The surface that this binder covers is mostly greasy and aromatic, with acidic residues set into it. It belongs to the ribosomal silencing factor RsfS from Petrotogaceae, a protein that slows translation by binding the large ribosomal subunit. The binder is a nanobody, a single antibody domain that reaches its target mainly through three loops, CDR1, CDR2 and CDR3. All the structures here, and every effect on binding, are computed by prediction models; none has been measured in a laboratory.

Target sequence: MKIKSEEEIFELAKKIYKVIDEKDGINIKVLDMKNSPLLVDYFIIATGNSETHLNAIKEAVVEEFKKNDHQLLYYDRDRITDWIIVDGGSIVVHLFSEKAREFYDLEGLWVESERIKID

Starting nanobody: QVQLVESGGGLVQAGGSLRLSCAASGSIGIFLVAGWYRQAPGKQRELVATIKGSGRTDYADSVKGRFTISRDNAKNTVYLQMNSLKPEDTAVYYCRHYYLENWGPSEYWGQGTQVTVSS

Structure prediction before any mutation:
């Protein structure tokens, strides 16, 4: 298993973002977490409009990590959830229903983290 | 596990003030949301106020301008400052906290504290 450089992690985060976008993920945000107390480089946060949509996005994200030889620490396997986590260690993906995203306000905890723009 | 301990309830005359406290202890994850709920005899439990990890607050219309929810992060304690109390505020007040633990939210409730407002 190969340890990725900071640049390789950033390139992977961009690929994950684009996979989520291709699956019609809503309001996708990439947060630079390198200055946080967490051992995470990036959070990627997105909304799905149904349980089926959330799980489709999750499956695509998991597959993209695998294609890039990136070991996952954890991902939710249950289809019945309003907050799905795919934990790649340095990159953690959070997929929410609209209601759960508003209620938990995870991204609001990191107001001072840089929001990265992906083209 | 997280334990919530409520305090500060009691008997007070109309127009008076009380400050409720909800202290969290134990293996505390990342704070997401806290709320105060109340239940008067024969009535349904209602949401009174919420505070999110970002600091954003929301209030029920019936208490807006009179109640203030706040959090001391260092003490893991959430407060409800209740001013200009009315007999209609008489209820058992419950705190409810959500934390991000491992890979998802965990919900905790306090045991409740009685607030009685005499006319």
């Amino acid at each position: 298993m190969k340890i990725k450089s900071e640049e390789e992690i950033f390139e992977l985060a961009k690929k994950i973002y684009k996979v989520i976008d291709e699956k019609d993920g809503i309001n996708i945000k990439v947060l630079d977490m390198k200055n946080s107390p967490l051992l995470v480089d990036y959070f990627i946060i997105a909304t799905g409009n149904s349980e089926t949509h959330l799980n489709a996005i999750k499956e695509a994200v998991v597959e993209e990590f695998k294609k890039n030889d990136h070991q996952l620490l954890y991902y939710d396997r249950d289809r019945i959830t309003d907050w799905i986590i795919v934990d790649g260690g340095s990159i953690v993906v959070h997929l929410f229903s609209e209601k759960a995203r508003e209620f938990y306000d995870l991204e609001g905890l990191w107001v001072e983290s840089e929001r990265i723009k992906i083209d | 596990q997280v334990q919530l301990v409520e305090s500060g309830g009691g008997l007070v005359q109309a127009g008076g003030s009380l400050r409720l406290s909800c202290a969290a202890s134990g293996s505390i994850g990342i704070f997401l949301v806290a709320g105060w709920y109340r239940q008067a005899p024969g009535k349904q439990r209602e949401l009174v106020a919420t505070i999110k990890g970002s600091g954003r607050t929301d209030y029920a219309d019936s208490v807006k301008g009179r109640f203030t929810i706040s959090r001391d992060n260092a003490k893991n304690t959430v407060y409800l400052q209740m001013n200009s109390l009315k007999p209609e505020d008489t209820a058992v007040y419950y705190c409810r906290h959500y934390y991000l633990e491992n890979w998802g939210p965990s919900e905790y409730w306090g045991q409740g504290t009685q607030v009685t407002v005499s006319s």

Residues are counted sequentially along each chain, not by an antibody numbering scheme. On the target, Phe43, Tyr74, Trp83, Ile85, Asp87 and Val92 lie on strands, while Glu102, Phe103, Tyr104, Leu106, Gly108 and Leu109 belong to helices, with Asp105 in a loop. In the starting model, the binder's CDR1 places Ile30, Leu32 and Val33 against Leu38, Trp83, Phe103 and Tyr104 of the target. From CDR2, Lys52 hydrogen-bonds to the target's backbone at Glu102 and Phe103, and Ser54 hydrogen-bonds to Asp105. CDR3 adds Tyr98, Leu100, Trp103 and Pro105, which lie mainly over the target's aromatic residues. Each variant below is compared with the running best, which at first is this starting design.

The first variant carries the mutation L32F in CDR1. The binder's Leu32 sits against the target's Trp83 and Tyr104. The variant is predicted to bind much more weakly, so Leu32 stays. The model finds no reliable placement for Phe32, so there are no new contacts to read; the larger, flat ring may simply suit this spot less well than leucine.

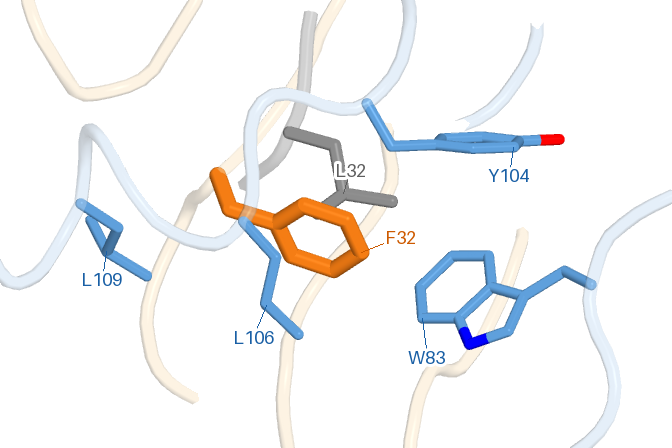
The L32F mutation near target residues Trp83, Tyr104, Leu106 and Leu109, with the old side chain in gray, the new one in orange and the target's residues in blue. Dashes in these pictures mark polar contacts in a single prediction; the discussion ignores those that don't recur across predictions.

The next variant combines G53I in CDR2 with Y98L in CDR3. Gly53 only grazes the target's Leu109, whereas Tyr98 lies against Phe103 and Tyr104. The calculation strongly disfavors the pair, and the running best is unchanged. Neither new side chain is placed with confidence. Y98L removes an aromatic ring from an aromatic patch, a plausible cost, but the two mutations arrive together and their shares cannot be separated.

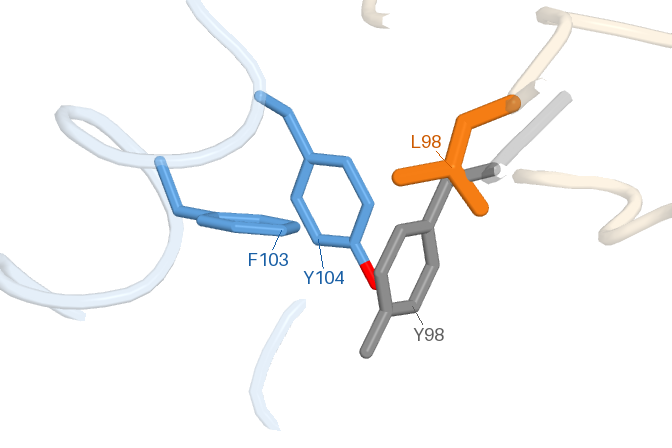
The Y98L mutation near target residues Phe103 and Tyr104.

G53L tests the CDR2 glycine by itself, again starting from a residue that makes only slight contact with Leu109 of the target. The predicted effect is negative, and Gly53 is kept. The position of Leu53 is uncertain too. One inference is that this tight spot has little use for a bulky side chain.

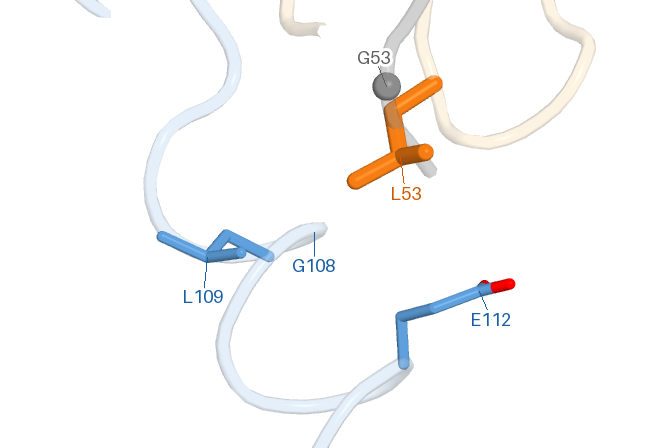
The G53L mutation near target residues Gly108, Leu109 and Glu112.

W103V changes a CDR3 residue. The binder's Trp103 covers the target's Tyr74 and Asp87 and also hydrogen-bonds to Asp87. The variant is predicted to bind more tightly and becomes the running best. Val103 gives up the hydrogen bond but rests on Asp87 and Val92. Elsewhere, Leu32 reaches Leu109 and Leu100 reaches Leu106, while Lys52 loses its hydrogen bond to the backbone of Glu102. The likely gain is a compact greasy side chain meeting the target's greasy Val92.

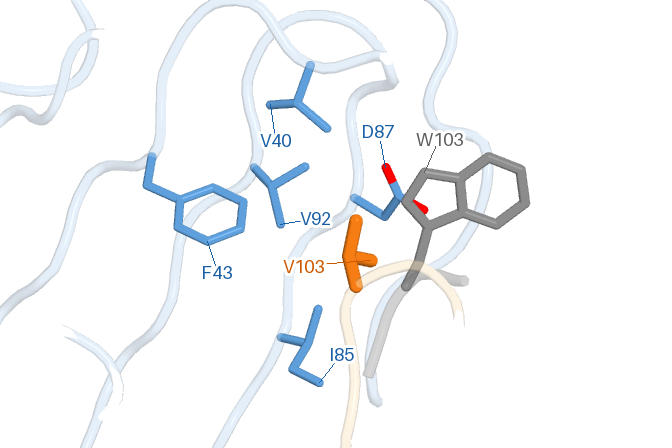
The W103V mutation near target residues Val40, Phe43, Ile85, Asp87 and Val92, with the old binder laid onto the new pose.

With Val103 in place, Y98W swaps one CDR3 aromatic for a larger one. Tyr98 still lies against the target's Phe103 and Tyr104. This variant is disfavored by the calculation, and Tyr98 remains. Trp98 touches the same two residues, so its own contacts do not explain the result. Contacts shift elsewhere: Leu32 loses Leu109, Leu100 loses Leu106, and Val103 trades Asp87 for Tyr74.

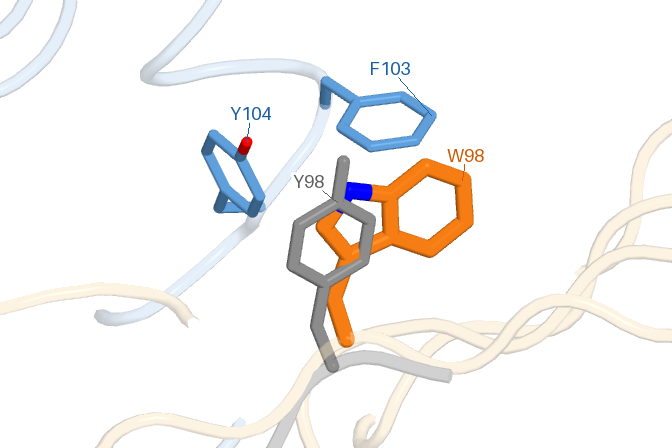
The Y98W mutation near target residues Phe103 and Tyr104.

Y98W returns, now joined by F31L in CDR1. Phe31 makes only marginal contact with the target's Leu109, and Tyr98 has the same partners as before. The predicted effect is positive, and both mutations are carried forward. Leu31 is as marginal as Phe31 was, and Trp98 keeps Phe103 and Tyr104. Lys52 now hydrogen-bonds to the backbone of Phe103, and Ser54 touches Gly108. Y98W alone fell short, so the pairing matters, but F31L has not been tried alone and the contacts do not show how it helps.

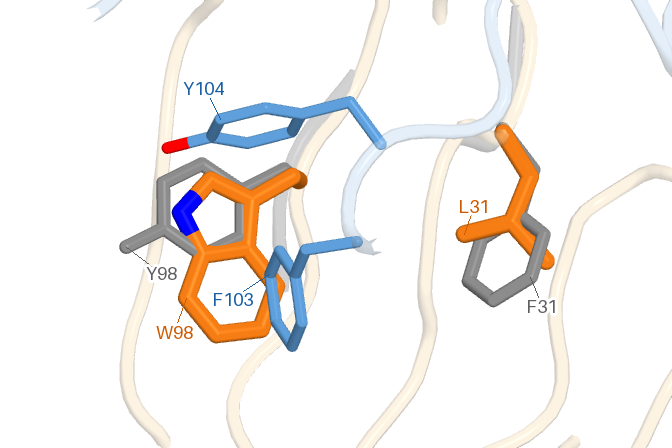
The Y98W and F31L mutations near target residues Phe103 and Tyr104.

R56I replaces a charged CDR2 residue. Arg56 forms a salt bridge with the target's Asp105 and hydrogen-bonds to the backbone of Glu102. The prediction barely moves, and the running best keeps Arg56. Ile56 only brushes Asp105. Losing a salt bridge without a predicted penalty suggests that this one, perhaps exposed to water, contributes little.

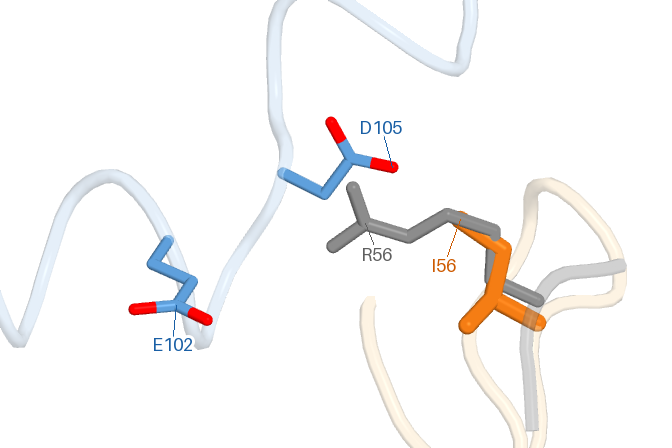
The R56I mutation near target residues Glu102 and Asp105.

T50I lies at the start of CDR2, where the binder's Thr50 lightly touches the target's Phe103. The variant is predicted to bind more weakly, and Thr50 stays. Yet Ile50 makes fuller contact with Phe103, and Lys52 gains a hydrogen bond to the backbone of Glu102. The contacts do not explain the loss.

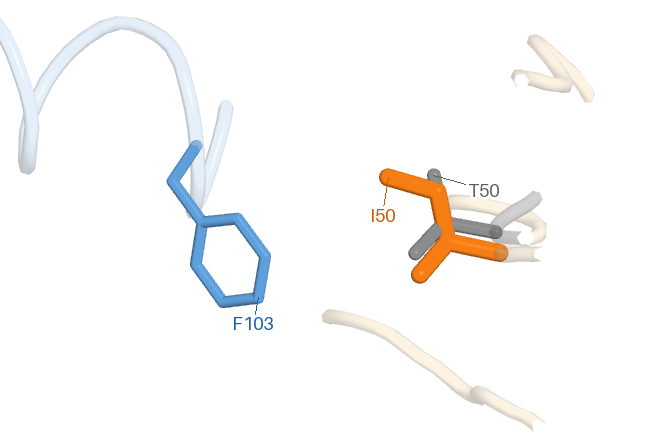
The T50I mutation near target residue Phe103.

R56G goes further than R56I by removing the side chain altogether, along with its links to Asp105 and Glu102 of the target. The calculation sees no clear difference, and Arg56 is retained. Gly56 has no lasting contact, while Leu32 touches Tyr104 and Lys52 hydrogen-bonds to the backbone of Glu102. This again suggests that the arginine is dispensable here.

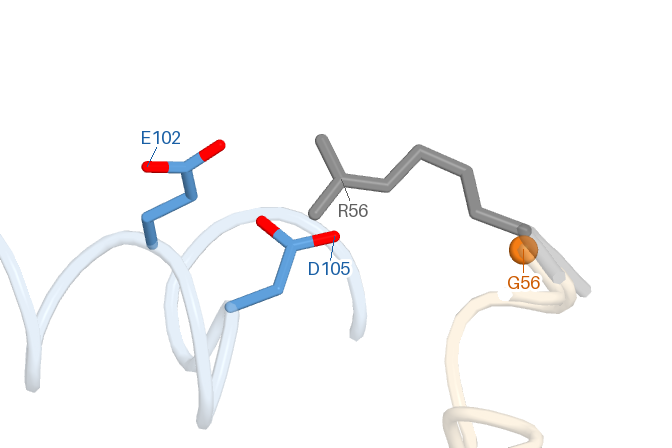
The R56G mutation near target residues Glu102 and Asp105.

V103S returns to CDR3, where Val103 rests against the target's Asp87 and Val92. The variant is predicted to bind far more weakly, so Val103 holds its place. Ser103 merely skims Tyr74, and Leu100 loses Leu106. Serine is smaller and polar, probably a poor substitute for valine's greasy contact.

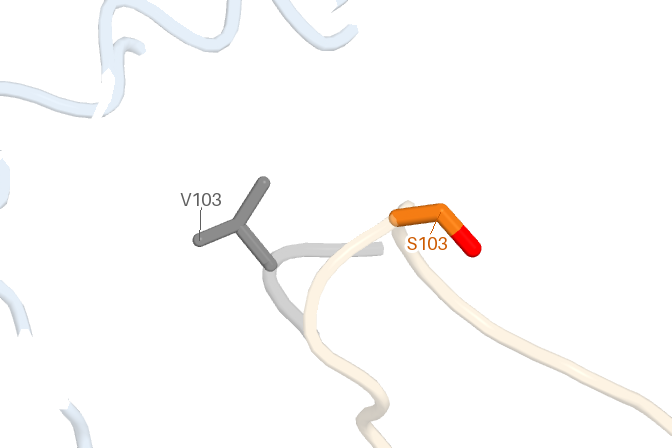
The V103S mutation, with the old binder laid onto the new pose and no target residue close enough to be drawn.

The next variant pairs L32Y in CDR1 with G53P in CDR2. Leu32 now touches the target's Trp83, Leu106 and Leu109; Gly53 still only grazes Leu109. The predicted effect is strongly negative, and neither mutation is kept. Neither replacement settles into a dependable position. A bulky, partly polar tyrosine may suit the greasy site poorly, but the proline could equally be at fault.

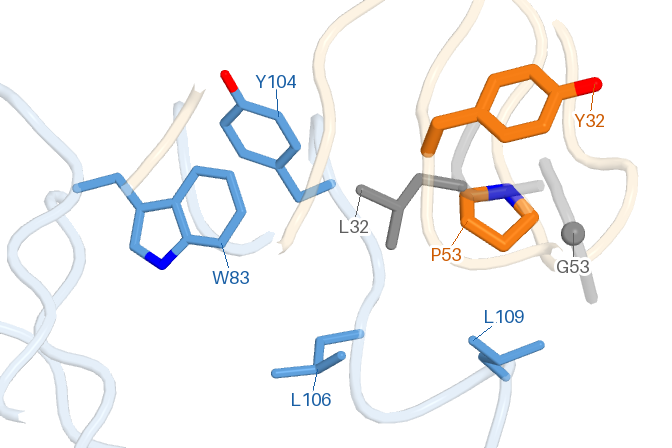
The L32Y and G53P mutations near target residues Trp83, Tyr104, Leu106 and Leu109.

G104R gives a side chain to a CDR3 glycine that has only slight contact with the target's Ile85. The variant is favored by the calculation and becomes the running best. Arg104 lies along Tyr74 and Ile85, and neighboring Pro105 also touches Ile85. The long side chain probably helps by covering surface that glycine leaves open.

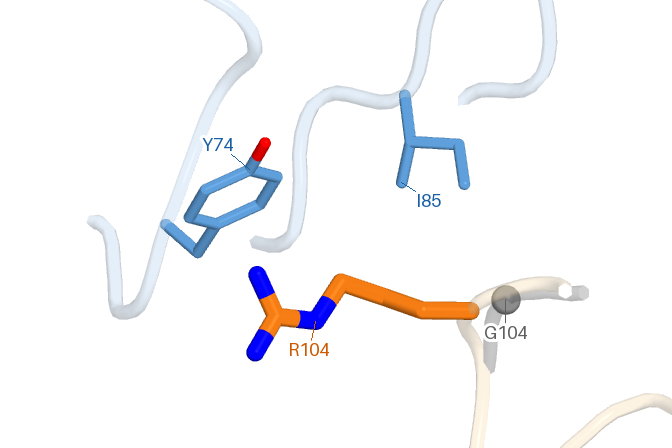
The G104R mutation near target residues Tyr74 and Ile85.

S54G in CDR2 comes together with P105S in CDR3. Ser54 hydrogen-bonds to the target's Asp105, and Pro105 sits on Trp83 and Ile85. The pair is predicted to bind much more weakly, and both original residues remain. Gly54 grazes Gly108 and Leu109 without the hydrogen bond, and Ser105 keeps Trp83 but not Ile85. Arg56 regains its links to Glu102 and Asp105, evidently without rescuing the design. Either lost contact could matter; the pair cannot say which.

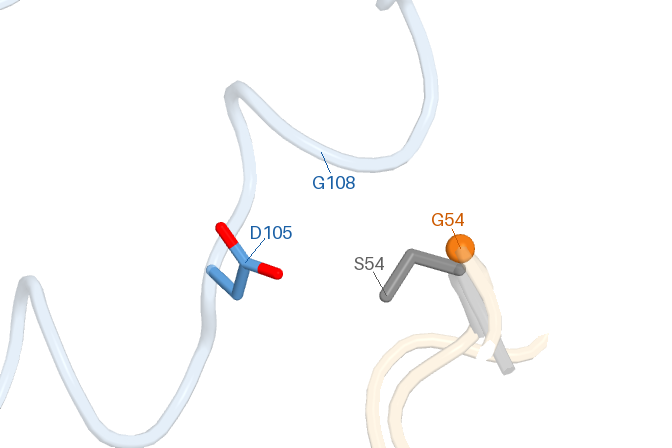
The S54G mutation near target residues Asp105 and Gly108.

L32I exchanges one aliphatic side chain for another in CDR1, at a residue touching the target's Trp83, Leu106 and Leu109. The predicted binding is essentially unchanged, and Leu32 stays. Ile32 meets Trp83 and Tyr104 instead. Similar size and greasiness probably make the two interchangeable.

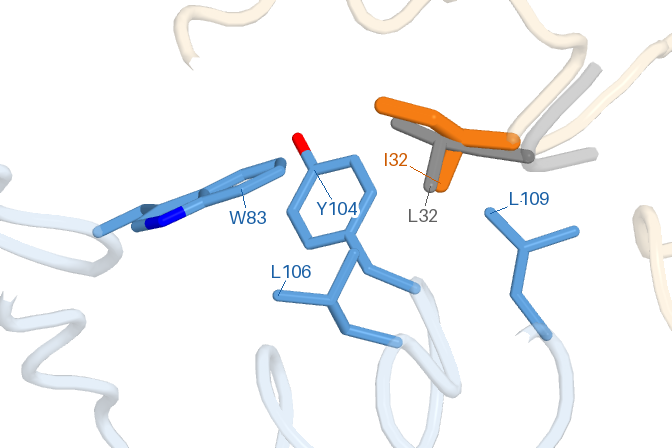
The L32I mutation near target residues Trp83, Tyr104, Leu106 and Leu109.

W98L removes the CDR3 aromatic that lies against the target's Phe103 and Tyr104. The variant is predicted to bind more weakly, and Trp98 is kept. Leu98 retains Tyr104 but loses Phe103, and Lys52 loses its hydrogen bond to the backbone of Phe103. The missing aromatic surface is a likely part of the cost.

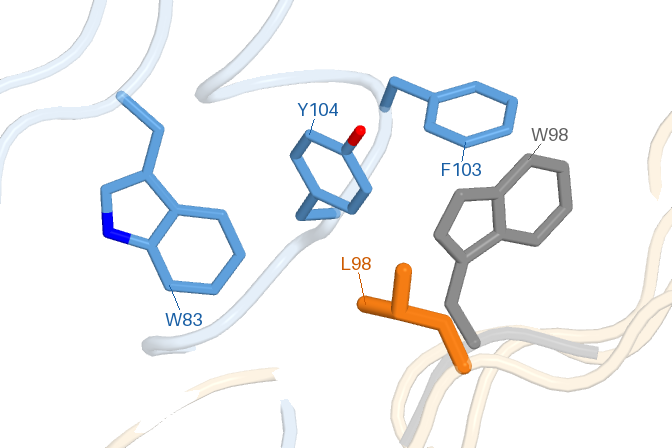
The W98L mutation near target residues Trp83, Phe103 and Tyr104.

W98Y and V103W restore two starting residues in the present background. Trp98 lies on the target's Phe103 and Tyr104, and Val103 now sits on Phe43 and Val92. The calculation disfavors the pair, and the running best stands. Tyr98 keeps both partners, while Trp103 touches Leu38, Phe43, Ile85 and Val92 and hydrogen-bonds to Asp87. More contacts, then, do not guarantee a better prediction, and the two effects remain entangled.

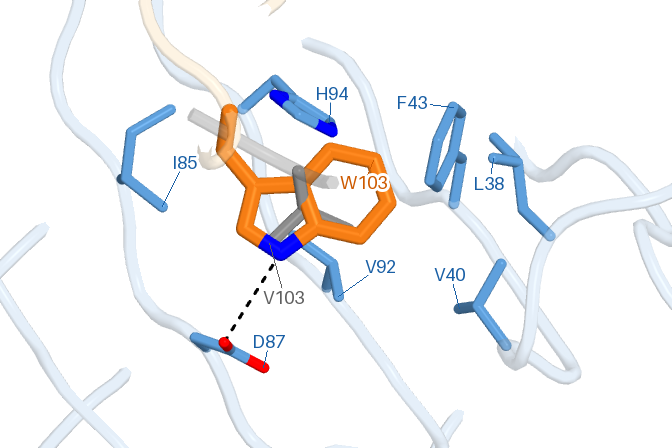
The V103W mutation near target residues Leu38, Val40, Phe43, Ile85, Asp87, Val92 and His94.

W98F keeps an aromatic ring in CDR3 against the target's Phe103 and Tyr104. The predicted effect is close to nil, and Trp98 remains. Phe98 touches the same two residues, which suggests that aromatic character matters more here than the exact ring.

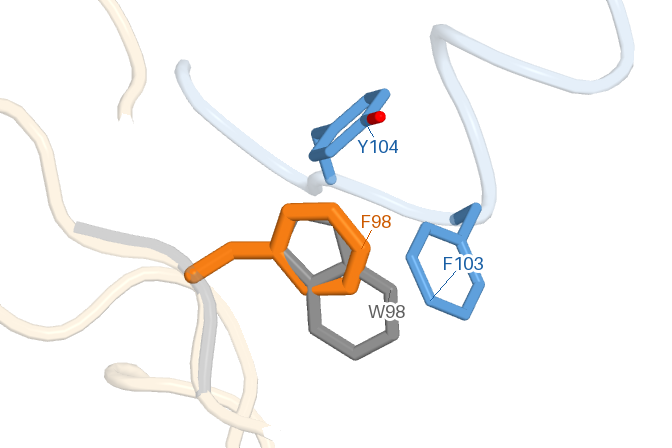
The W98F mutation near target residues Phe103 and Tyr104.

G53M tries a long, flexible side chain at the CDR2 glycine beside the target's Leu109. The variant is predicted to bind more weakly, and Gly53 stays. Met53 does gain contact with Leu109, and Arg104 forms a salt bridge with Asp87, but Ser54 loses its hydrogen bond to Asp105. That loss may outweigh the gains.

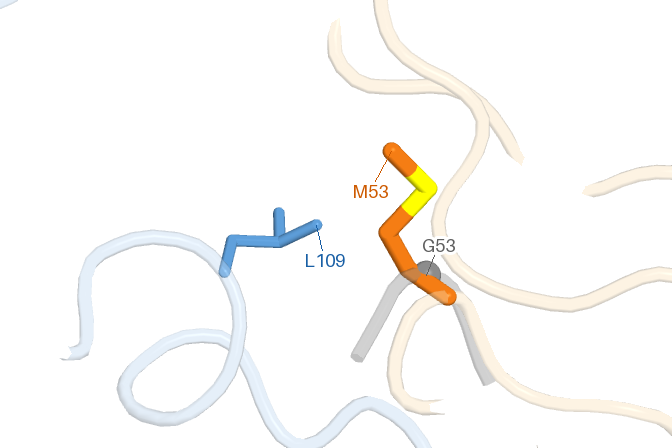
The G53M mutation near target residue Leu109.

The overall best is therefore the design carrying F31L, Y98W, W103V and G104R, predicted to bind far more tightly than the starting nanobody.

Final nanobody: QVQLVESGGGLVQAGGSLRLSCAASGSIGILLVAGWYRQAPGKQRELVATIKGSGRTDYADSVKGRFTISRDNAKNTVYLQMNSLKPEDTAVYYCRHWYLENVRPSEYWGQGTQVTVSS

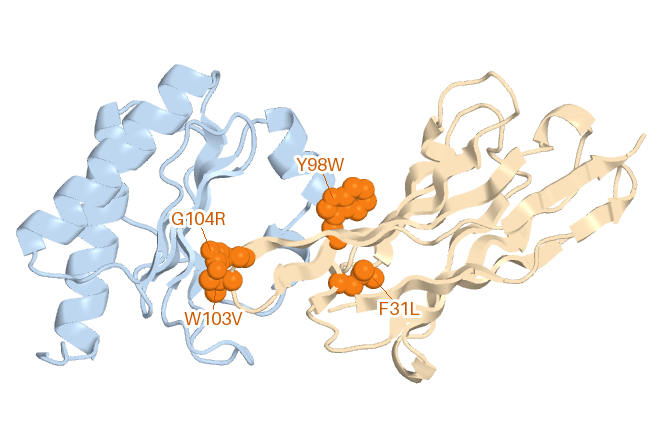
The whole final complex, with the target in pale blue, the binder in pale orange and the side chains that differ from the start as orange spheres.

What this target seems to want from a binder is a greasy, partly aromatic face with a few well-placed polar contacts. At binder position 32, the predictions favor leucine or isoleucine against Trp83 and the nearby helix; phenylalanine is strongly disfavored, and tyrosine fares badly in a pair. Position 98 calls for an aromatic residue over Phe103 and Tyr104. Tryptophan and phenylalanine are about equal in the later background, while leucine is worse. Tryptophan improves on tyrosine only alongside F31L, so neighboring residues matter.

Position 103 favors valine near Phe43 and Val92. Serine is strongly disfavored, and the larger tryptophan is no improvement, though its return was tested only with W98Y. At position 104, arginine is favored over glycine, reaching Tyr74 and Ile85. Position 53 is best left as glycine: leucine and methionine are each worse alone, and isoleucine and proline appear only in losing pairs. Threonine is preferred to isoleucine at position 50.

Ser54 and Pro105 are worth keeping together, since losing both is costly, though their separate value is unknown. Lys52 repeatedly hydrogen-bonds to the target's backbone but was never mutated, so its importance is untested. Arg56 appears free to change, despite its salt bridge. The predictions thus advise against polar residues at 103, bulk at 53 and loss of the aromatic at 98, and against judging a mutation by its number of contacts alone.